The target is the IrrE N-terminal-like domain-containing protein from Nitrospirota.

Target sequence: MGTMLKERKTMLRIPSRVVLPFGYRISVRQLSDAEMDRRDPNADGIWDDENKIIYIRRRLPVTRRRYILAHELGHAWLDWQHRYLDDGKAST

Starting antibody Fv, with its heavy chain (HC) and light chain (LC) each numbered sequentially: VH: QVQLVQSGAEVKKPGASVKVSCKASGYTFTYYSIHWVRQAPGQGLEWMGYIDPKNGDTKYHQNFKDRVTMTRDTSISTAYMELSRLRSDDTAVYYCARMKPRFSQGPRRNYWGQGTTVTVSS VL: DIVMSQSPSSLSASVGDRVTITCKSSQSLYDSDTKRNHLAWYQQKPGKSPKLLIYWARSLASGVPDRFSGSGSGTDFTLTISSLQPEDFATYYCQQSSSGLTFGQGTKLEIK

Modelled complex:
């Protein structure tokens, strides 16, 4: 019972790392309002493609934070595709 | 750490050409455009153009289009800017800079070379 | 070319002052595809390369102190320094990247 309850809590929490196909590792950080506002005052989520970090505004309901995570992972995967799958077919 | 290191100062006569190099390190060279910007003494910043190191595509500002050639050598992660038919008003500090494309989503981090002083005098 | 007009061209201020610099573009810098205003602010000290402060009009670049902020949209933009520090005396440039690149003429911020 206690182990299953702890595992359920872990599965409901926002992970600190996500691994996408081909070993594509992405860090996830939850930031204070002040730290998010420095980066983009109108954003609840940021994809930092150079450092492979997703930033999420911490003071949001967990369901909202999970939605934001999924949205930013979409950007990360599209960036991967453009750099590794569409290499040599730059949009122009 | 991302670094752009430019070639040394040049002294040229009018009518000559100059080729400035910009060696990139600390990142994947083909992922970001290299821009060239110059600054005449006491003046503001003037954009000259960019090169996409991945495929060699360039865009030049119309003021330089007939005289500038931007190239790169991906094997040594180096971009080049060559300006021909030099005039005295080409005397400036020439910078290379790494910038993200407009359509790119991520945070902007711009890295600049240290600048190369080109002096054109008779 | 999109013309970038900065004002003032120079400014004297004291440590601790609040400073504003404005930048106007001849065309809107808002891009509906990216949903961003493609306007950046740079700081340059004598003998040094420019340093990015603000991008997308309002986003603070990495390592830039919180006293710097950007505002505006479309054609009218403002850089604000909330409490001027000794290291902030420099020349400031706005830059558009909506169509090619264009820099403003610069604003020299001097100690009073």
């Amino acid at each position: 019972m206690g182990t299953m309850l702890k595992e359920r809590k872990t599965m409901l929490r926002i992970p600190s790392r996500v691994v996408l196909p081909f070993g594509y590792r992405i860090s996830v950080r939850q930031l204070s309002d002040a730290e998010m506002d420095r980066r983009d005052p109108n954003a609840d989520g940021i994809w930092d493609d150079e450092n492979k970090i997703i930033y999420i505004r911490r003071r949001l309901p967990v369901t909202r934070r999970r939605y934001i995570l999924a949205h930013e992972l979409g950007h990360a995967w599209l960036d991967w595709q453009h750099r590794y799958l569409d290499d040599g077919k730059a949009s122009t | 750490q991302v670094q752009l290191v430019q070639s040394g100062a040049e002294v040229k006569k009018p009518g000559a050409s100059v080729k400035v190099s910009c060696k990139a390190s600390g990142y994947t060279f083909t992922y970001y455009s290299i821009h060239w910007v110059r600054q005449a003494p006491g003046q503001g910043l003037e954009w000259m153009g960019y090169i996409d190191p991945k495929n060699g595509d360039t865009k030049y500002h119309q003021n330089f289009k007939d005289r500038v050639t931007m190239t790169r050598d991906t094997s040594i992660s180096t971009a080049y800017m060559e300006l021909s038919r030099l005039r005295s008003d080409d005397t400036a500090v020439y910078y290379c800079a790494r910038m993200k494309p407009r359509f790119s989503q991520g945070p902007r981090r711009n890295y600049w070379g240290q600048g190369t002083t080109v002096t054109v005098s008779s | 070319d999109i013309v970038m007009s900065q004002s003032p061209s120079s400014l004297s201020a004291s440590v601790g002052d609040r400073v504003t610099i404005t930048c106007k573009s001849s065309q809107s810098l808002y891009d509906s595809d990216t949903k961003r205003n493609h306007l950046a602010w740079y700081q340059q000290k004598p003998g040094k390369s420019p340093k990015l402060l603000i991008y997308w009009a309002r986003s603070l670049a990495s390592g830039v102190p919180d006293r710097f902020s950007g505002s505006g949209s479309g054609t009218d933009f403002t850089l604000t320094i909330s409490s001027l520090q000794p290291e902030d005396f420099a020349t400031y440039y706005c830059q558009q990247s909506s169509s090619g690149l264009t820099f403003g003429q610069g604003t020299k911020l001097e100690i009073k």

None of these binders has been made or tested, so every structure and binding effect is a prediction.

## Mutant 1: HC 100 and 107

HC Lys100Tyr with HC Pro107Tyr is predicted to bind far worse than the starting design, which remains the baseline. Both positions lie in CDR-H3, where Lys100 forms a salt bridge with target Asp49 and Pro107 rests against target Ile46 and Asp48. The mutant cannot be placed reliably on the target, so lost charge and added bulk are only plausible causes.

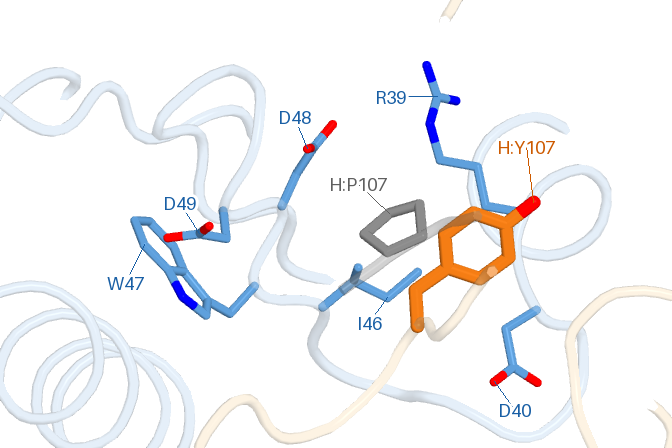
HC Pro107Tyr near target Ile46, Trp47 and Asp48, with the old side chain gray, the new one orange and target residues blue. Throughout, dashed lines are the polar contacts of just the one model drawn; the discussion ignores those that don't recur across predictions.

## Mutant 2: HC 31 and LC 59

HC Tyr31Phe with LC Ser59His scores below the baseline and is dropped. In CDR-H1, Phe31 still lies against target Arg83 and also reaches Tyr84. In CDR-L2, His59 trades serine's hydrogen bond to the target Arg39 backbone for one to Asp40. Its neighbours LC Arg58 and Leu60 lose their hold on target Pro41 and Arg38, suggesting that the larger ring disturbs the loop.

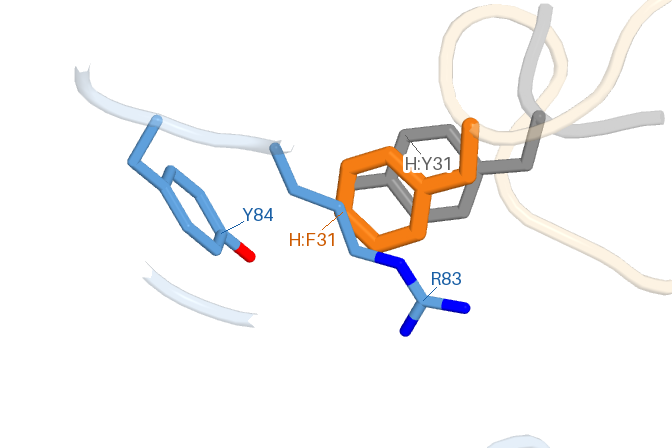
HC Tyr31Phe beside target Arg83 and Tyr84.

## Mutant 3: HC 100 and LC 58

Pairing HC Lys100His with LC Arg58Ile brings a large predicted loss, so the baseline stands. Histidine is shorter than lysine and mostly neutral, probably a poor partner for target Asp49. Isoleucine replaces the arginine that lay against target Pro41. With no dependable model of the complex, the new contacts are unknown.

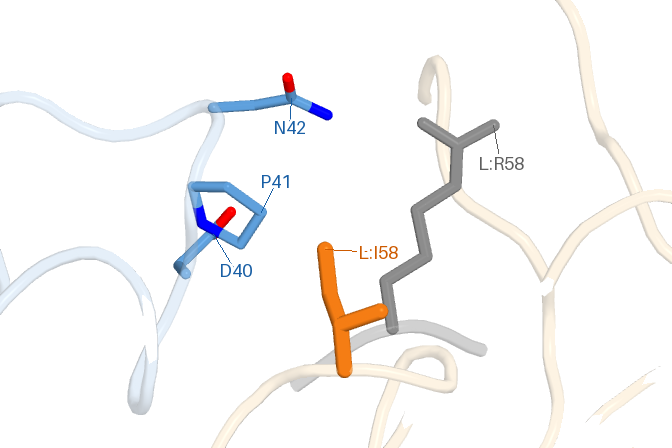
LC Arg58Ile near target Asp40, Pro41 and Asn42.

## Mutant 4: HC 32 and LC 60

With HC Tyr32Arg and LC Leu60Glu, predicted affinity is lower, and neither is kept. In CDR-H1, Tyr32 only grazes target Glu50 and Arg83, whereas arginine forms a salt bridge with Asp49. LC Glu60 preserves leucine's packing and backbone hydrogen bond with target Arg38. However, the binder shifts, and framework residue LC Asp66 loses its salt bridge to that arginine, which may offset the new pairing.

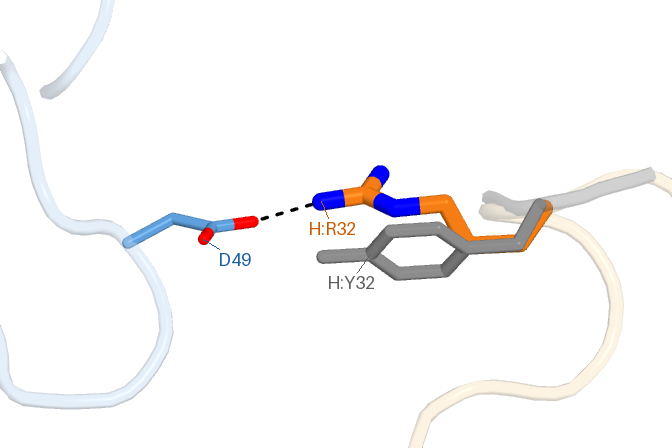
HC Tyr32Arg beside target Asp49, with the old binder laid onto the new pose.

## Mutant 5: HC 105 and 107

HC Gln105Tyr with HC Pro107Val improves the modelled interface and becomes the baseline. Where Gln105 met only target His75, tyrosine spreads across the helix residues His75, Leu78 and Asp79, and its backbone hydrogen-bonds to Asp79. Val107 stays against target Asp48 and pairs backbone to backbone with Trp47 in a strand, plausibly because valine has the amide hydrogen that proline lacks.

As the binder resettles, HC Lys100 adds a salt bridge to target Glu50 and HC Phe103 meets target His82, while LC Arg36, Arg58 and Ser59 give up contacts with the target's 39–41 stretch. Either mutation, or both, could drive the gain.

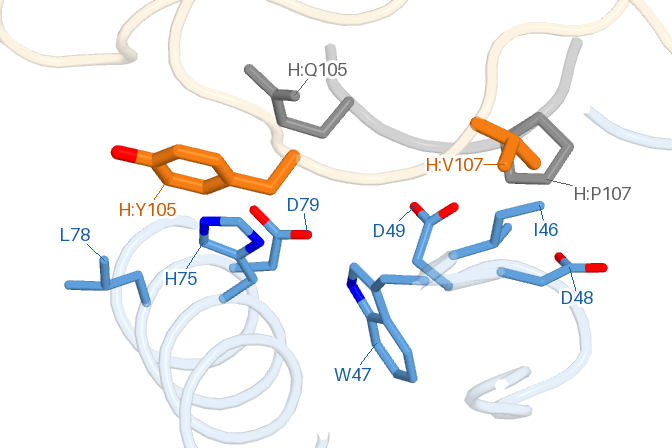
HC Gln105Tyr and Pro107Val with target Trp47, Asp48, His75, Leu78 and Asp79.

## Mutant 6: HC 32 and 100

HC Tyr32Arg with HC Lys100Asn scores far below the new baseline and is set aside. Short, neutral asparagine gives up lysine's salt bridges to target Asp49 and Glu50, and HC Phe103 leaves target His82 as the binder moves. HC Arg32 does pair with Asp49, but it sits close to the like charge of target Arg83. Supplying the positive charge from another loop appears not to compensate.

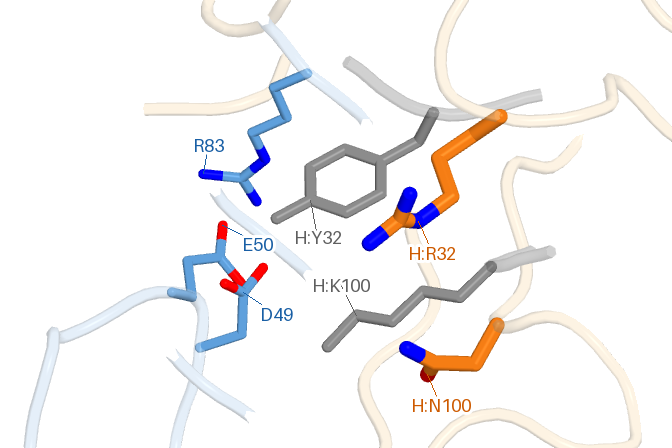
HC Tyr32Arg and Lys100Asn with target Asp49, Glu50 and Arg83.

## Mutant 7: HC 52 and LC 59

The modelled interface deteriorates with HC Asp52Tyr and LC Ser59Gln, leaving the baseline unchanged. In CDR-H2, Asp52 has no stable partner, while tyrosine reaches target Gly88. LC Ser59 now hydrogen-bonds to target Asp40, and glutamine merely leans on it. The added packing may not repay the lost polar bond.

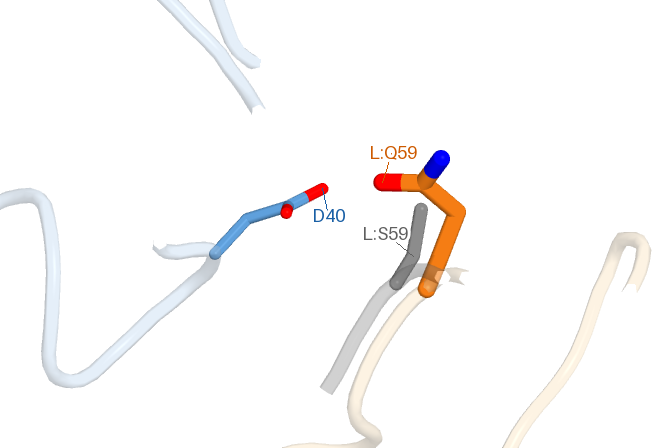
LC Ser59Gln beside target Asp40.

## Mutant 8: HC 100 and 105

HC Lys100Arg with HC Tyr105Val is predicted to bind much worse and is discarded. No trustworthy pose emerges, so only the old contacts offer clues. Valine is probably too small to cover target His75, Leu78 and Asp79. Arginine keeps the charge, but its broad tip may not fit target Asp49 and Glu50 as lysine does.

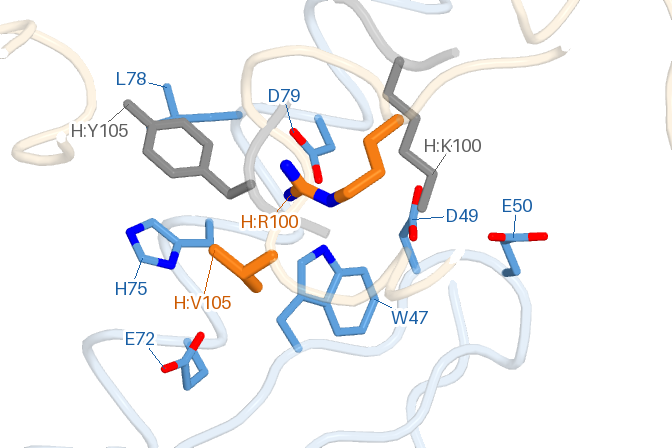
HC Lys100Arg and Tyr105Val laid onto the earlier pose, near target Asp49, Glu50, His75, Leu78 and Asp79.

## Mutant 9: LC 60 and 99

LC Leu60His with LC Ser99Asp gives a predicted gain, and both enter the baseline. Leucine only brushes target residues 38–41, whereas His60 settles against Asp40 and Pro41 and hydrogen-bonds to Asp40 through its backbone. Nearby, LC Gly63 gains a backbone bond with target Arg38, and LC Asp66 meets Pro41. Position 99 in CDR-L3 has no lasting contact before or after, so His60 is the likelier contributor, although it is not tested alone.

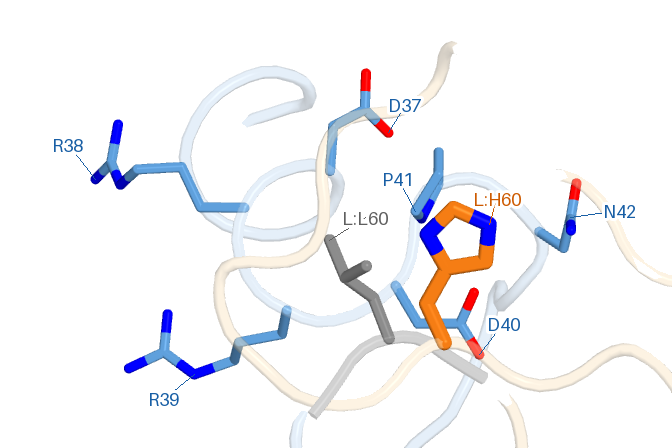
LC Leu60His alongside target Arg38, Arg39, Asp40 and Pro41.

## Mutant 10: HC 105 and LC 100

Predicted affinity is far lower with HC Tyr105Ser and LC Gly100Pro, so neither stays. Serine hydrogen-bonds to target His75 but no longer covers Leu78 and Asp79. HC Lys100 also lets go of target Glu50, and LC His60 loses its bond to target Asp40. In CDR-L3, proline skims target Thr92 just as glycine does, making the missing ring the more visible explanation.

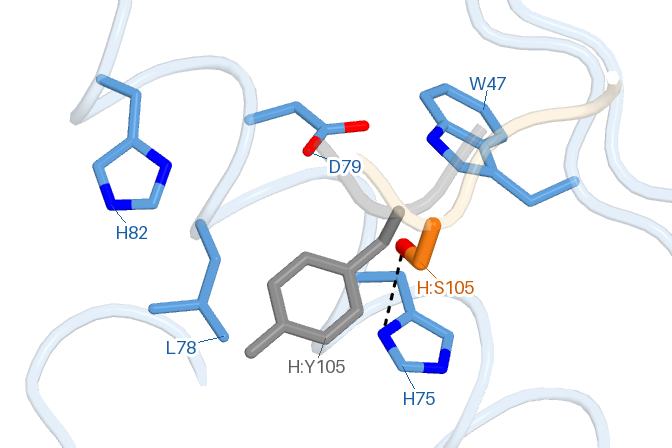
HC Tyr105Ser facing target His75, Leu78 and Asp79.

## Mutant 11: HC 100 and LC 100

HC Lys100Arg with LC Gly100Pro produces a large predicted loss and is not retained. Arginine bridges to target Asp49 but misses Glu50, suggesting that shape matters as well as charge. Proline has no stable target contact, and LC His60, Gly63 and Asp66 lose contacts gained in mutant 9. Since mutant 10 shares this proline, it may contribute to both losses.

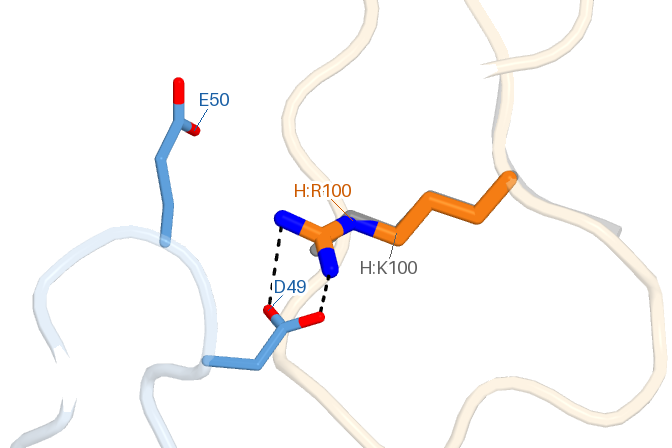
HC Lys100Arg beside target Asp49 and Glu50.

## Mutant 12: LC 59 and 98

LC Ser59Ala with LC Ser98Tyr scores above the baseline and replaces it. Ser59 by now has only a glancing contact with target Asp40, while alanine sits against it. The binder shifts, LC Arg58 forms a salt bridge with Asp40, and LC His60 moves from Asp40 to a backbone bond with target Arg39. HC Pro101 loses touch with target Ser91.

A small methyl group may let CDR-L2 seat more snugly. Neither serine nor tyrosine at LC 98 holds the target, though an indirect effect remains possible.

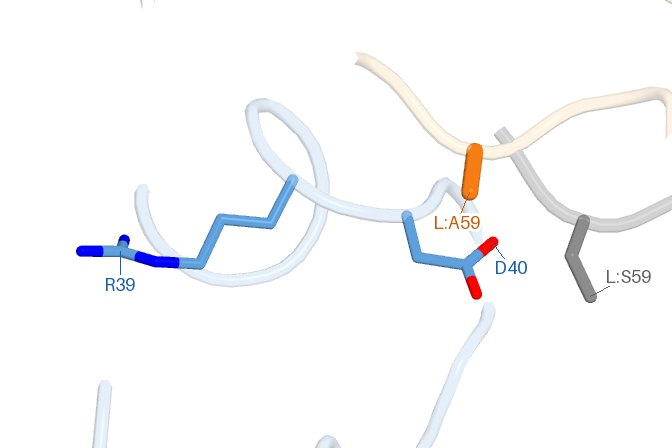
LC Ser59Ala beside target Arg39 and Asp40.

## Mutant 13: HC 103 and 107

With HC Phe103Pro and HC Val107Leu, the modelled interface deteriorates sharply, and the baseline holds. Leucine keeps the backbone bond to target Trp47 and adds packing against Arg39 and Ile46. Proline, however, abandons phenylalanine's contact with target His82, and in the shifted complex HC Lys100 loses target Glu50. Proline may distort CDR-H3, but leucine's share of the loss cannot be separated.

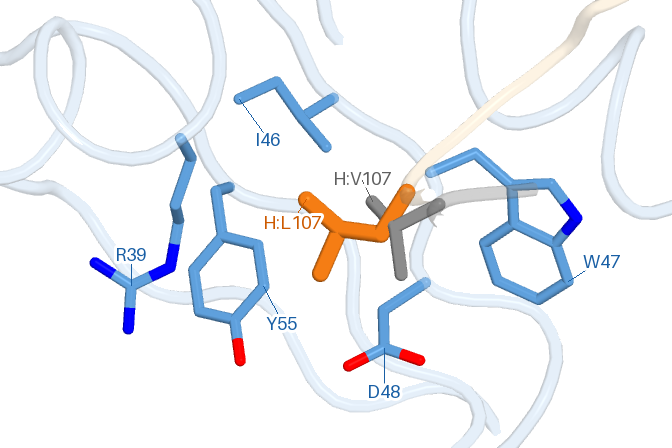
HC Val107Leu among target Arg39, Ile46, Trp47 and Asp48.

## Mutant 14: HC 52 and 104

HC Asp52Thr with HC Ser104His leaves predicted affinity about the same, and the baseline is kept. Thr52 hydrogen-bonds to target Asp86, where aspartate had no partner. His104 turns serine's faint contacts with target Asp49 and Asp79 into packing, plus a hydrogen bond to Asp79. Meanwhile, HC Lys54 loses its bond to the target Arg83 backbone and HC Lys100 its packing against target Glu50, so the changes may cancel.

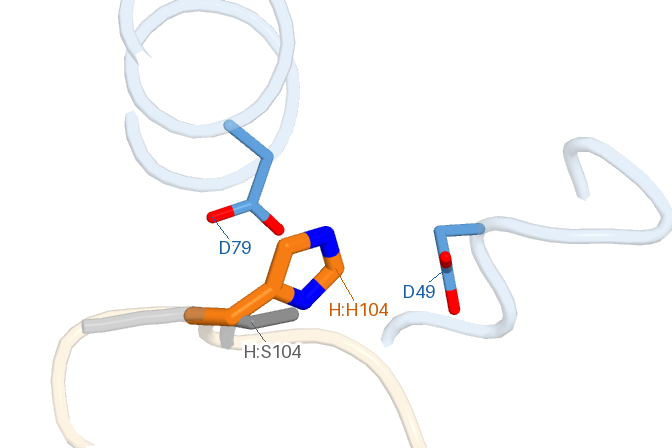
HC Ser104His with target Asp49 and Asp79.

## Mutant 15: HC 109 and 111

HC Arg109Asp with HC Tyr111Arg is predicted to bind far worse and is dropped. Arg109 in CDR-H3 forms salt bridges with target Asp48 and Glu50. Aspartate makes neither and is probably repelled by this acidic patch. HC Arg111 finds no partner where tyrosine grazed Glu50, and HC Lys100 loses Glu50 too.

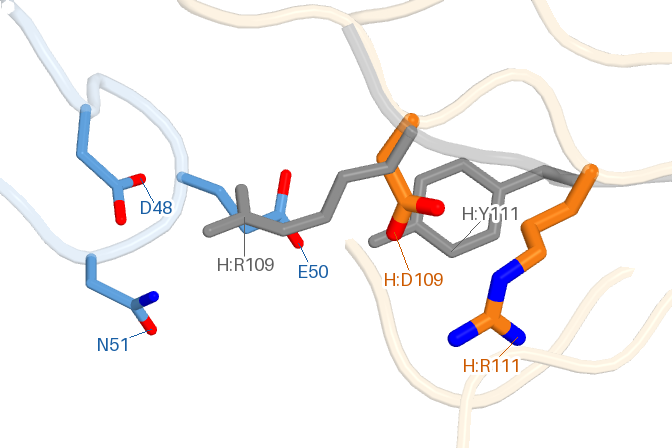
HC Arg109Asp and Tyr111Arg near target Asp48, Glu50 and Asn51.

## What the predictions favor

Mutant 12 is the best design overall and scores far above the start, with a confidently modelled interface. It carries HC Gln105Tyr and Pro107Val, together with LC Ser59Ala, Leu60His, Ser98Tyr and Ser99Asp.

Final sequence: VH: QVQLVQSGAEVKKPGASVKVSCKASGYTFTYYSIHWVRQAPGQGLEWMGYIDPKNGDTKYHQNFKDRVTMTRDTSISTAYMELSRLRSDDTAVYYCARMKPRFSYGVRRNYWGQGTTVTVSS VL: DIVMSQSPSSLSASVGDRVTITCKSSQSLYDSDTKRNHLAWYQQKPGKSPKLLIYWARAHASGVPDRFSGSGSGTDFTLTISSLQPEDFATYYCQQSYDGLTFGQGTKLEIK

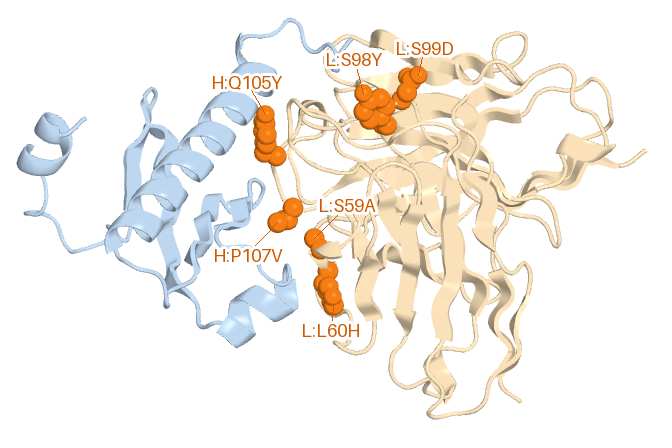
The final complex, with the target pale blue, the binder pale orange and side chains that differ from the start as orange spheres.

The predictions favor a positively charged CDR-H3 facing target Asp48, Asp49 and Glu50, with arginine at HC 98 and 109 and lysine at HC 100. They also favor aromatic rings along the target helix: HC Tyr105 over His75, Leu78 and Asp79, HC Phe103 on His82, and HC Tyr31 on Arg83 and Tyr84. At HC 107, valine suits backbone pairing with target Trp47. Against target residues 38–41, the preferred CDR-L2 has arginine at LC 58, a small residue at 59 and histidine at 60.

Because the mutations come in pairs, the cautions are inferences. The predictions argue against replacing HC Lys100, even with arginine, reversing the charge at HC 109, or shrinking HC Tyr105. They also disfavor arginine at HC 32, larger side chains at LC 59, and proline at HC 103 or LC 100. Above all, they favor keeping HC Lys100 paired with target Glu50, since every mutant seen to break that salt bridge shows a large predicted loss.